Side-chain swaps in an antibody against an apple pectinesterase inhibitor domain protein

Our target is a pectinesterase inhibitor domain-containing protein from Malus domestica: MPRAIIRFQHTPPPPLQSDVRTARALNSCVELFQYAVDCFHNALAFMDQLGTPGTPSFHDQIWKTNVQLTAAGTNAQTCQESFDIVKDGPLKTEVSNRVDDLSKLAGNALSLLVKIG

We start from this antibody Fv, with residues numbered sequentially along each chain: VH: QVQLPESGPRLVKPSETLSLTCSVSGESIITYDSSWTWIRQHPGKGLEWIGNIHVVAGPEYSPSLKTRLTISIDTSKNQFYLRLNSATAADTAVYYCARLRIRVGGREEPYYWIDVWGQGTTVTVSS VL: DIVMTQSPLSLPVTPGEPASISCRSSQSLVNSDGLNLLDWYLQKPGQSPQLLIYLASKRASGVPDRFSGSGSGTYFTLKISRVEAEDVGVYYCMQTRQLPYTFGQGTKVEIK

A model of the two together, with the target as the first chain:
């Protein structure tokens, strides 16, 4: 093993201020992402309960479903934005990938709503 | 990199219908988190919100224009449209399409701001 | 309708000086989540408007940090810490608290 690899393995931890900022971003993002997932599940539940197309109550149900999809996307994006102050790295990449996945699912659900309505 | 070019006739005669098209490029018009918006600016004056349309919620109109106004969407063309019936000289303006971003907070109340504007198209209503 | 009132309507400035623009609403712009639904736009000469500040204090992507927004409820301020020549144009505040959405009259910022 080259000495550069061994030295990298023993690199001191980042300064306390950097640790605090990353920890705050992660804590905030975990809470926001869990809420985003809950909102997405609520949207799917509303879609399973849709009534008769063409009625005013159906239009209300469609909008309420879209509010939940938008809430899912909003909270996922807010989670990703809380990492703007964090250095690029594997954690930040994983957060971005999870946000992208949820956003794609929300978009797919919306496309289905457009076809139903 | 979203762009919102406006198109349509630049001269409209009084009593005729003012019709404009906004072509959305760089993203799909089918979005849960955006409404597609028309805003106008009268000569030498400020900005006026005309209305917007959401792909599933449908349109919202300025009350002052509502009786003459239709906003519609064609998802297959990735376009949305403005129709303003019975045009008068007071409708002379630069017309902008814009993207109204939608976010939803913890109390499930949507909130909004415009984050992207088209380049604008001047429409003159005169004989 | 919520009336948005800007002051001043005309603001001649010298480059390097600070500038401050106020926006007052006839009703509170606070929503149920405590957010102030007030945005600021700049329309440079010959251009369409562009977003500077949203939610009273958040800078849009790419907006220099010399721009800042503050305020809550019914009174809001946009500040430019050091005006540059590229900052000339008309500044508008906008509320999206309730329909119809409304703009202030605009503040024209120009170099002396």
């Amino acid at each position: 093993m080259p000495r550069a690899i061994i030295r990298f393995q023993h690199t001191p931890p980042p300064p306390l201020q950097s640790d605090v900022r990353t920890a705050r971003a992660l804590n905030s993002c975990v809470e926001l992402f869990q809420y985003a997932v809950d909102c997405f599940h609520n949207a799917l539940a509303f879609m399973d309960q849709l009534g008769t197309p063409g009625t005013p109550s159906f239009h209300d149900q469609i909008w309420k479903t879209n509010v939940q999809l938008t809430a899912a996307g909003t909270n996922a994006q807010t989670c990703q934005e809380s990492f703007d102050i964090v250095k690029d790295g594997p954690l930040k990449t994983e957060v971005s990938n999870r946000v992208d996945d949820l956003s794609k699912l929300a978009g797919n659900a919306l496309s289905l709503l457009v076809k139903i309505g | 990199q979203v762009q919102l070019p406006e198109s349509g006739p630049r001269l409209v005669k009084p009593s005729e219908t003012l019709s404009l098209t906004c072509s959305v490029s760089g993203e799909s018009i089918i979005t849960y988190d955006s409404s597609w918006t028309w805003i106008r600016q009268h000569p030498g004056k400020g900005l006026e919100w005309i209305g917007n349309i959401h792909v599933v919620a449908g349109p919202e109109y300025s009350p002052s224009l509502k009786t003459r106004l239709t906003i519609s969407i064609d998802t297959s063309k990735n376009q949305f449209y403005l129709r303003l019936n019975s045009a008068t000289a007071a409708d002379t303006a630069v017309y902008y399409c814009a993207r109204l971003r939608i976010r939803v907070g913890g109390r499930e109340e949507p909130y909004y701001w415009i984050d992207v504007w088209g380049q604008g198209t001047t429409v003159t209503v005169s004989s | 309708d919520i009336v948005m009132t800007q002051s001043p309507l005309s603001l001649p400035v010298t480059p390097g000086e600070p500038a401050s623009i106020s926006c007052r609403s006839s009703q509170s712009l606070v929503n149920s989540d405590g957010l102030n639904l007030l945005d600021w736009y700049l329309q440079k000469p010959g251009q369409s408007p562009q977003l500077l500040i949203y939610l009273a204090s958040k800078r849009a992507s790419g907006v220099p940090d010399r721009f800042s927004g503050s305020g809550s409820g019914t009174y809001f301020t946009l500040k430019i810490s050091r005006v540059e020549a590229e900052d000339v144009g008309v500044y508008y505040c906008m509320q999206t608290r309730q329909l119809p959405y409304t703009f202030g009259q605009g503040t024209k910022v120009e170099i002396k």

All structures and binding outcomes here are computational predictions, and none has been measured.

1. We begin with two heavy-chain swaps, G58R and I102V, and the modelled interface improves. In CDR-H2, glycine made no steady contact, while arginine reaches the target's H59. In CDR-H3, isoleucine lay against the target's T70, which the shorter valine only grazes. The added reach may help, but we cannot divide the credit. Both swaps enter the baseline, our best design so far.

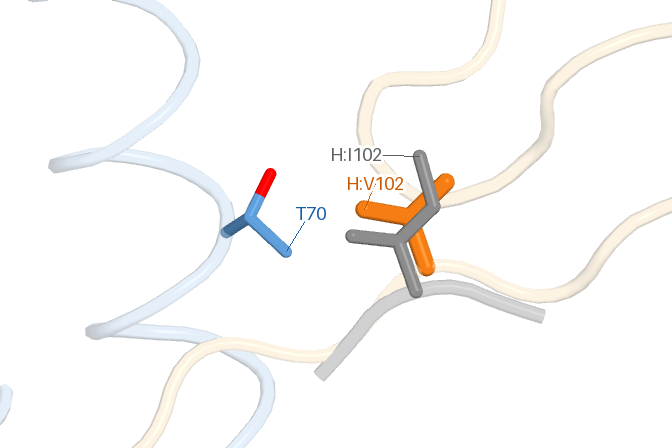
Heavy-chain I102V beside target T70, with the old side chain gray, the new one orange and target residues blue. Here and below, any dashes link polar atoms that lie close in one sampled model; the description keeps to bonds found in a majority of the models.

2. Next comes heavy-chain T31S, in CDR-H1, which is predicted to be harmless. Threonine and serine both just brush the target's L110, so the lost methyl group was probably doing little. With nothing gained, the baseline stays.

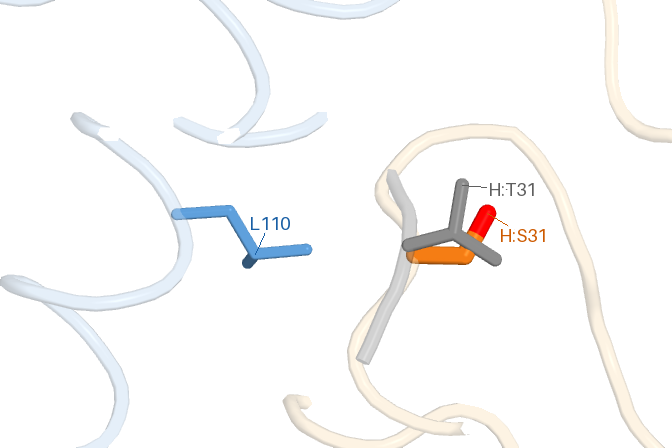
Heavy-chain T31S beside target L110.

3. Now we pair heavy-chain V56Q with R58S, and computed binding goes down sharply. The valine had nestled among the target's I62, N66, L110 and V114, with the arginine against H59. This variant cannot be placed on the target reliably, so its new contacts are uncertain. Polar glutamine may suit that largely hydrophobic patch poorly, and serine lacks arginine's reach. We keep neither.

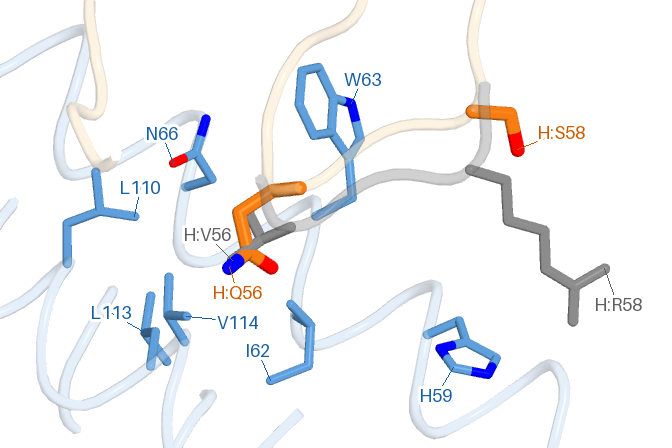
Heavy-chain V56Q and R58S with target H59, I62, W63, N66, L110, L113 and V114.

4. With heavy-chain V104Y and G105A, both in CDR-H3, the variant is expected to be a stronger binder. Tyrosine gives up valine's contact with the target's V67 but keeps T70, A71 and the backbone hydrogen bond to T74. Alanine adds only a faint touch on target N75. Farther away, heavy-chain V56 and R58 gain target W63, while heavy-chain Y32 gains target T74 and loses L69 and its bond to N66. The antibody seems to settle differently, and this becomes the baseline.

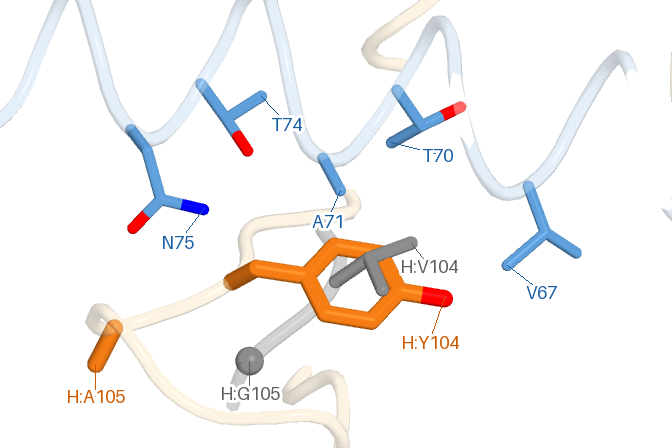
Heavy-chain V104Y and G105A with target V67, T70, A71, T74 and N75.

5. Heavy-chain E108F, farther along CDR-H3, leaves computed binding about level. The baseline's glutamate has no steady partner. With phenylalanine, a backbone hydrogen bond forms to the target's Y35, but a new bond evidently need not bring a predicted gain. We stay with glutamate.

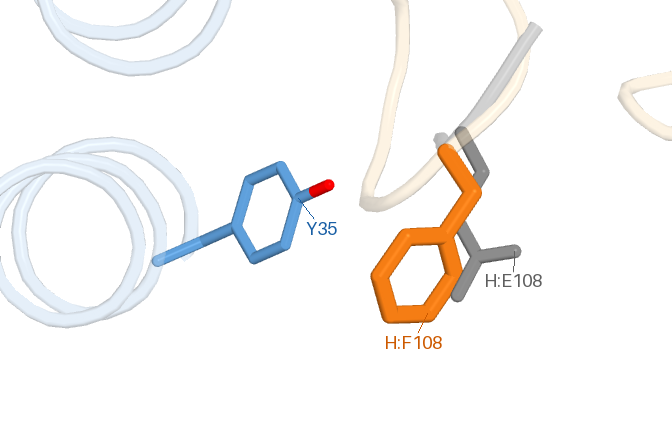
Heavy-chain E108F beside target Y35.

6. Here we reverse one earlier swap with heavy-chain Y104V, and the variant underperforms in silico. Valine regains the target's V67 and keeps the other contacts at this position. However, heavy-chain V56 and R58 lose target W63, and heavy-chain Y32 loses target T74. Since heavy-chain A105 is still present, this isolates the tyrosine's contribution. Its benefit may lie in how a larger side chain seats the neighboring loops, and it stays.

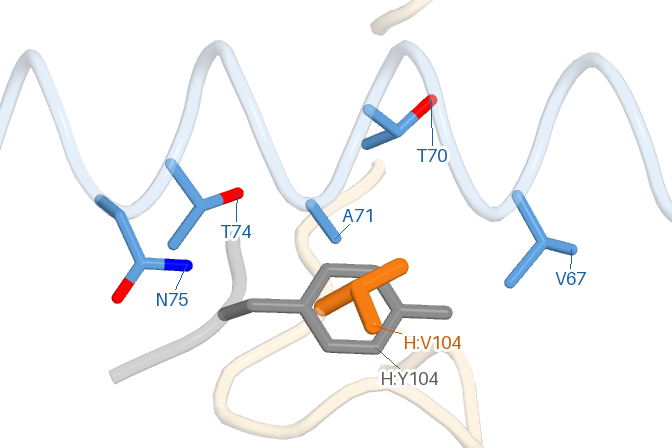
Heavy-chain Y104V with target V67, T70, A71, T74 and N75.

7. For heavy-chain E108T, the modelled interface is essentially unchanged. Threonine skims the target's Y35, where glutamate had no lasting contact. Acidic, aromatic and small polar residues now fare alike, suggesting that this side chain carries little of the interface. The baseline holds.

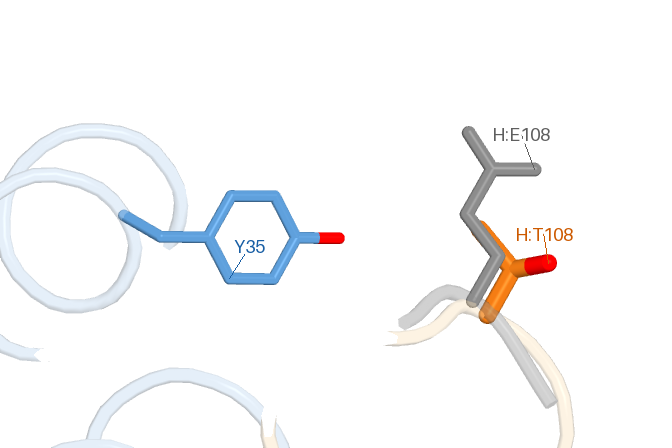
Heavy-chain E108T beside target Y35.

8. We introduce two histidines, heavy-chain Y32H and R103H, and the modelled interface deteriorates badly. The CDR-H1 tyrosine had spread across the target's T70, G73, T74, S103, A106 and G107, hydrogen-bonding to S103. Histidine rests only on L69 and T70, although backbone bonds to N66 and T70 are present. In CDR-H3, the shorter, mostly uncharged histidine loses arginine's salt bridge to target E81 and its packing against T74. Either loss could matter, and both swaps are dropped.

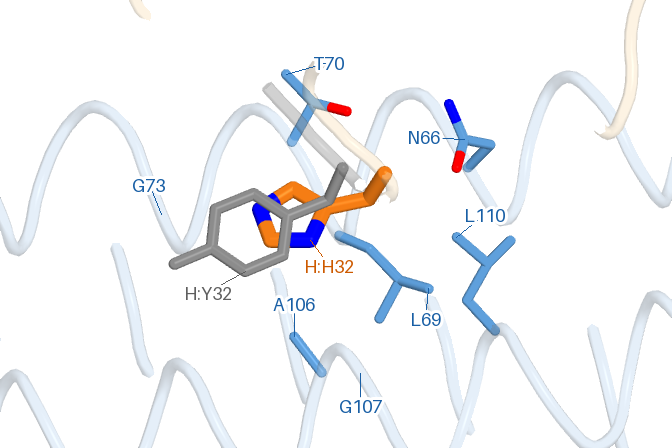
Heavy-chain Y32H with target N66, L69, T70, G73, A106, G107 and L110.

9. Heavy-chain I30V with Y32T is expected to be a much weaker binder. Valine keeps the target's L110 but loses isoleucine's contact with V114. Threonine sits against target L69, T70, A106 and L110, missing the glycines and the S103 hydrogen bond. Glycines leave room on a helix surface, which a broad ring plausibly fills better. Still, two side chains shrink together, so we cannot blame just one. The baseline stands.

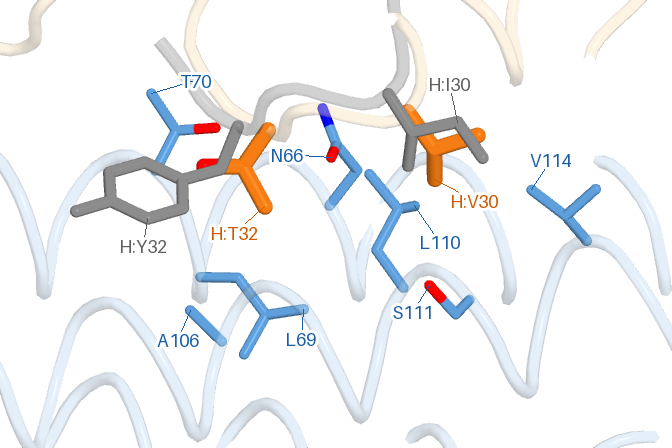
Heavy-chain Y32T and I30V with target N66, L69, T70, A106, L110, S111 and V114.

10. Now take heavy-chain D33P with G106S, a pair predicted to be very harmful. Position 33 hardly meets the target as either residue, but its neighbor, heavy-chain Y32, loses its packing on target T70 and T74 and its backbone bond to T70. Proline restricts the backbone and may distort CDR-H1. Meanwhile, serine in CDR-H3 loses glycine's backbone bond to target N75 and only brushes Y35. Neither swap goes forward.

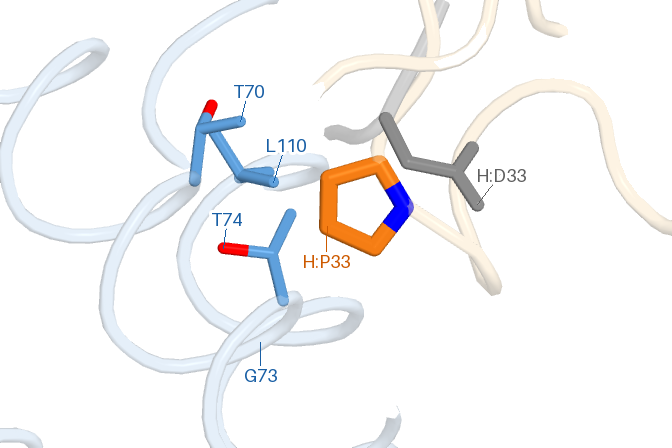
Heavy-chain D33P with target T70, G73, T74 and L110.

11. Combining heavy-chain T31S and E108T makes no appreciable difference in silico. Position 31 still grazes the target's L110, and position 108 has no steady contact before or after. Two neutral swaps remain neutral together, so the baseline is unchanged.

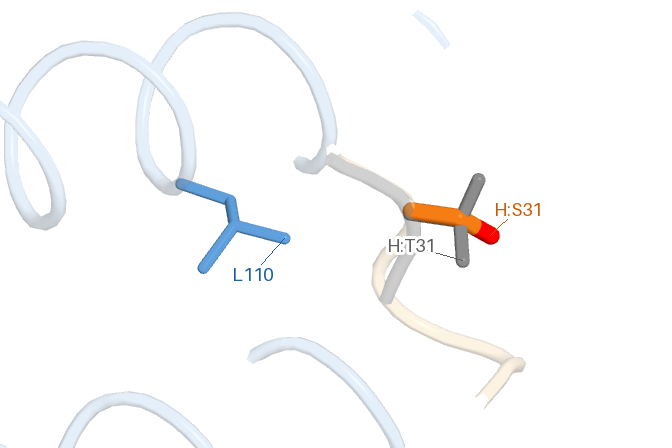
Heavy-chain T31S beside target L110.

12. With heavy-chain T31M and Y104T, computed binding goes down steeply. Methionine, like the threonine it replaces, scarcely meets the target's L110. Threonine at 104 behaves like valine, adding target V67 while keeping T70, A71 and the T74 bond. Again heavy-chain V56 loses target W63, and heavy-chain Y32 loses target T74, along with G107. Short, branched residues at 104 may seat the antibody less well, though methionine could share the blame. We discard both.

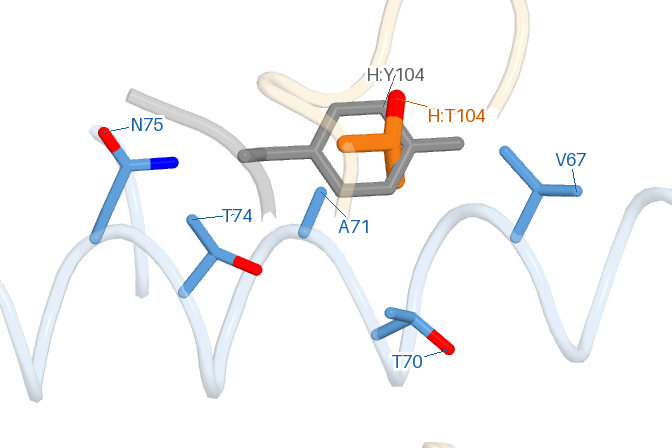
Heavy-chain Y104T with target V67, T70, A71, T74 and N75.

13. Heavy-chain V55I together with E108Y performs about as well as the baseline in silico. In CDR-H2, isoleucine lies against the target's L110 and V114 just as valine did, so this hydrophobic spot appears to tolerate one more carbon. Tyrosine at 108, like glutamate, finds no steady partner. Neither swap is adopted.

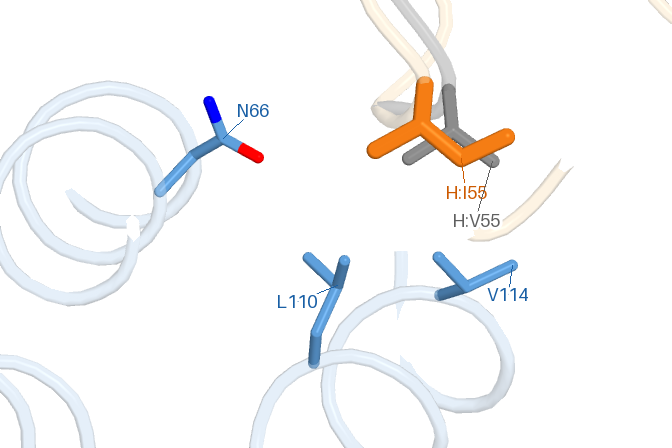
Heavy-chain V55I with target N66, L110 and V114.

14. We turn to heavy-chain H54Y, in CDR-H2, which is predicted to be helpful. Histidine leaned on the target's W63 and hydrogen-bonded to N66. Tyrosine keeps W63 and gives up the bond, so the contacts alone do not explain the gain. Perhaps the larger aromatic side chain fits the tryptophan better. This variant becomes the baseline.

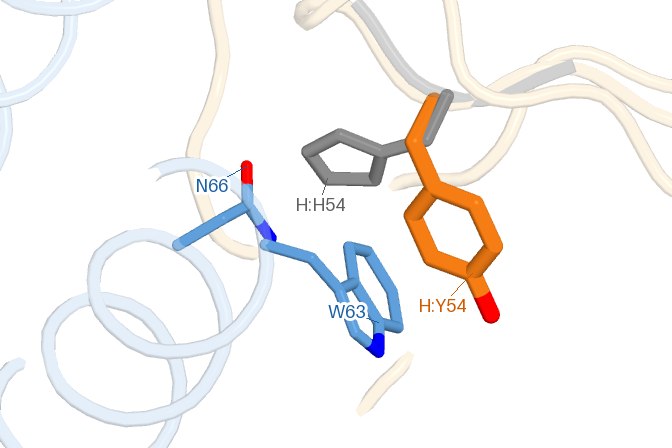
Heavy-chain H54Y with target W63 and N66.

15. Next door, heavy-chain V55F makes the modelled interface deteriorate markedly. Phenylalanine touches the same target residues as valine, L110 and V114, but CDR-H1 is disturbed. Heavy-chain I30 loses target L110, and heavy-chain Y32 shifts onto that leucine and off A106 and G107. A site that accepts isoleucine seems too crowded for a ring. We keep valine.

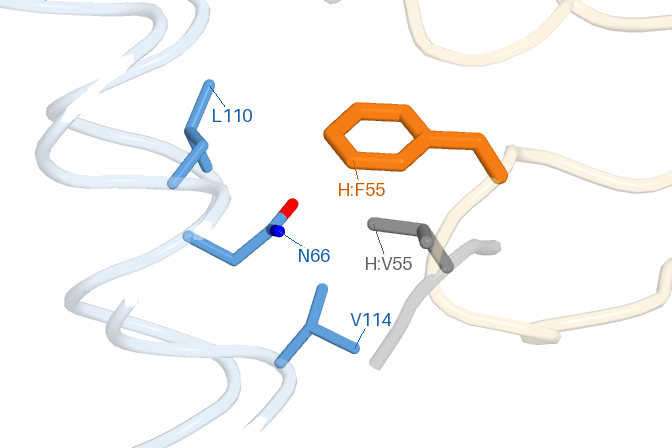
Heavy-chain V55F with target N66, L110 and V114.

16. Heavy-chain Y104R with G106L leaves predicted binding roughly where it was. Arginine keeps tyrosine's contacts and adds the target's V67 and a backbone bond to N75. Leucine trades glycine's bond to target N75 for packing on L32 and Y35 and a backbone bond to Y35. Heavy-chain V102, however, loses target T70. Arginine's long side chain may stand in for the ring, or gains and losses may cancel. The baseline remains.

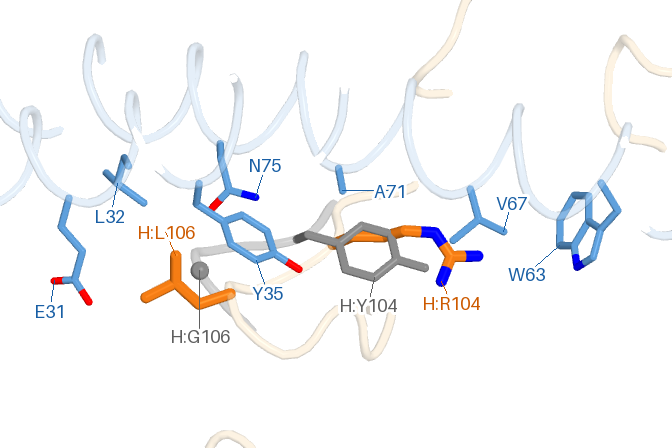
Heavy-chain Y104R and G106L with target L32, Y35, V67, A71 and N75.

17. Heavy-chain Y104F is predicted to be harmless. Phenylalanine reproduces tyrosine's packing on the target's T70 and A71 and its backbone bond to T74. The hydroxyl therefore looks dispensable, which fits the idea that bulk matters here. With no gain, tyrosine stays.

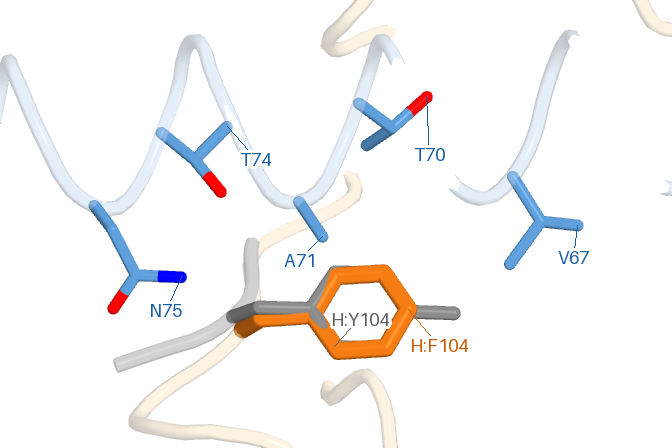
Heavy-chain Y104F with target V67, T70, A71, T74 and N75.

The best design overall is variant 14, carrying heavy-chain H54Y, G58R, I102V, V104Y and G105A. Its interface is modelled with confidence, and it is expected to be a much stronger binder than our starting antibody.

Here is its sequence: VH: QVQLPESGPRLVKPSETLSLTCSVSGESIITYDSSWTWIRQHPGKGLEWIGNIYVVARPEYSPSLKTRLTISIDTSKNQFYLRLNSATAADTAVYYCARLRVRYAGREEPYYWIDVWGQGTTVTVSS VL: DIVMTQSPLSLPVTPGEPASISCRSSQSLVNSDGLNLLDWYLQKPGQSPQLLIYLASKRASGVPDRFSGSGSGTYFTLKISRVEAEDVGVYYCMQTRQLPYTFGQGTKVEIK

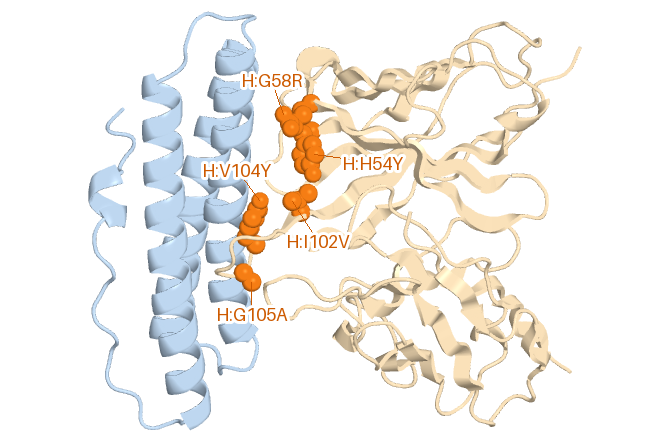
The whole final complex, with the target pale blue, the binder pale orange and side chains that differ from the start as orange spheres.

So what does this target want? The predictions favor covering its helical surface with all three heavy-chain loops. Heavy-chain Y32 supplies a broad ring over the target's G73, A106 and G107 and a hydrogen bond to S103, while heavy-chain R103 supplies a long, positive side chain for target E81. Both were changed only in paired swaps, so their individual importance is inferred.

The clearest preferences are tyrosine over histidine at heavy-chain 54, against target W63, and a large side chain at heavy-chain 104, over target T70 and A71, where tyrosine and phenylalanine serve equally. Heavy-chain R58 also rests on target W63. For the hydrophobic patch formed by the target's I62, L110, L113 and V114, the models favor aliphatic residues at heavy-chain 30, 55 and 56. Heavy-chain 108 tolerates varied chemistry, and 31 accepts serine or threonine.

The predictions argue against a ring at heavy-chain 55 and short, branched residues at 104. With less certainty, they also discourage shrinking heavy-chain 32 or 103, making 56 polar, or putting proline at 33. Throughout, the variants they favor preserve the fit of neighboring loops, which an extra local contact does not guarantee.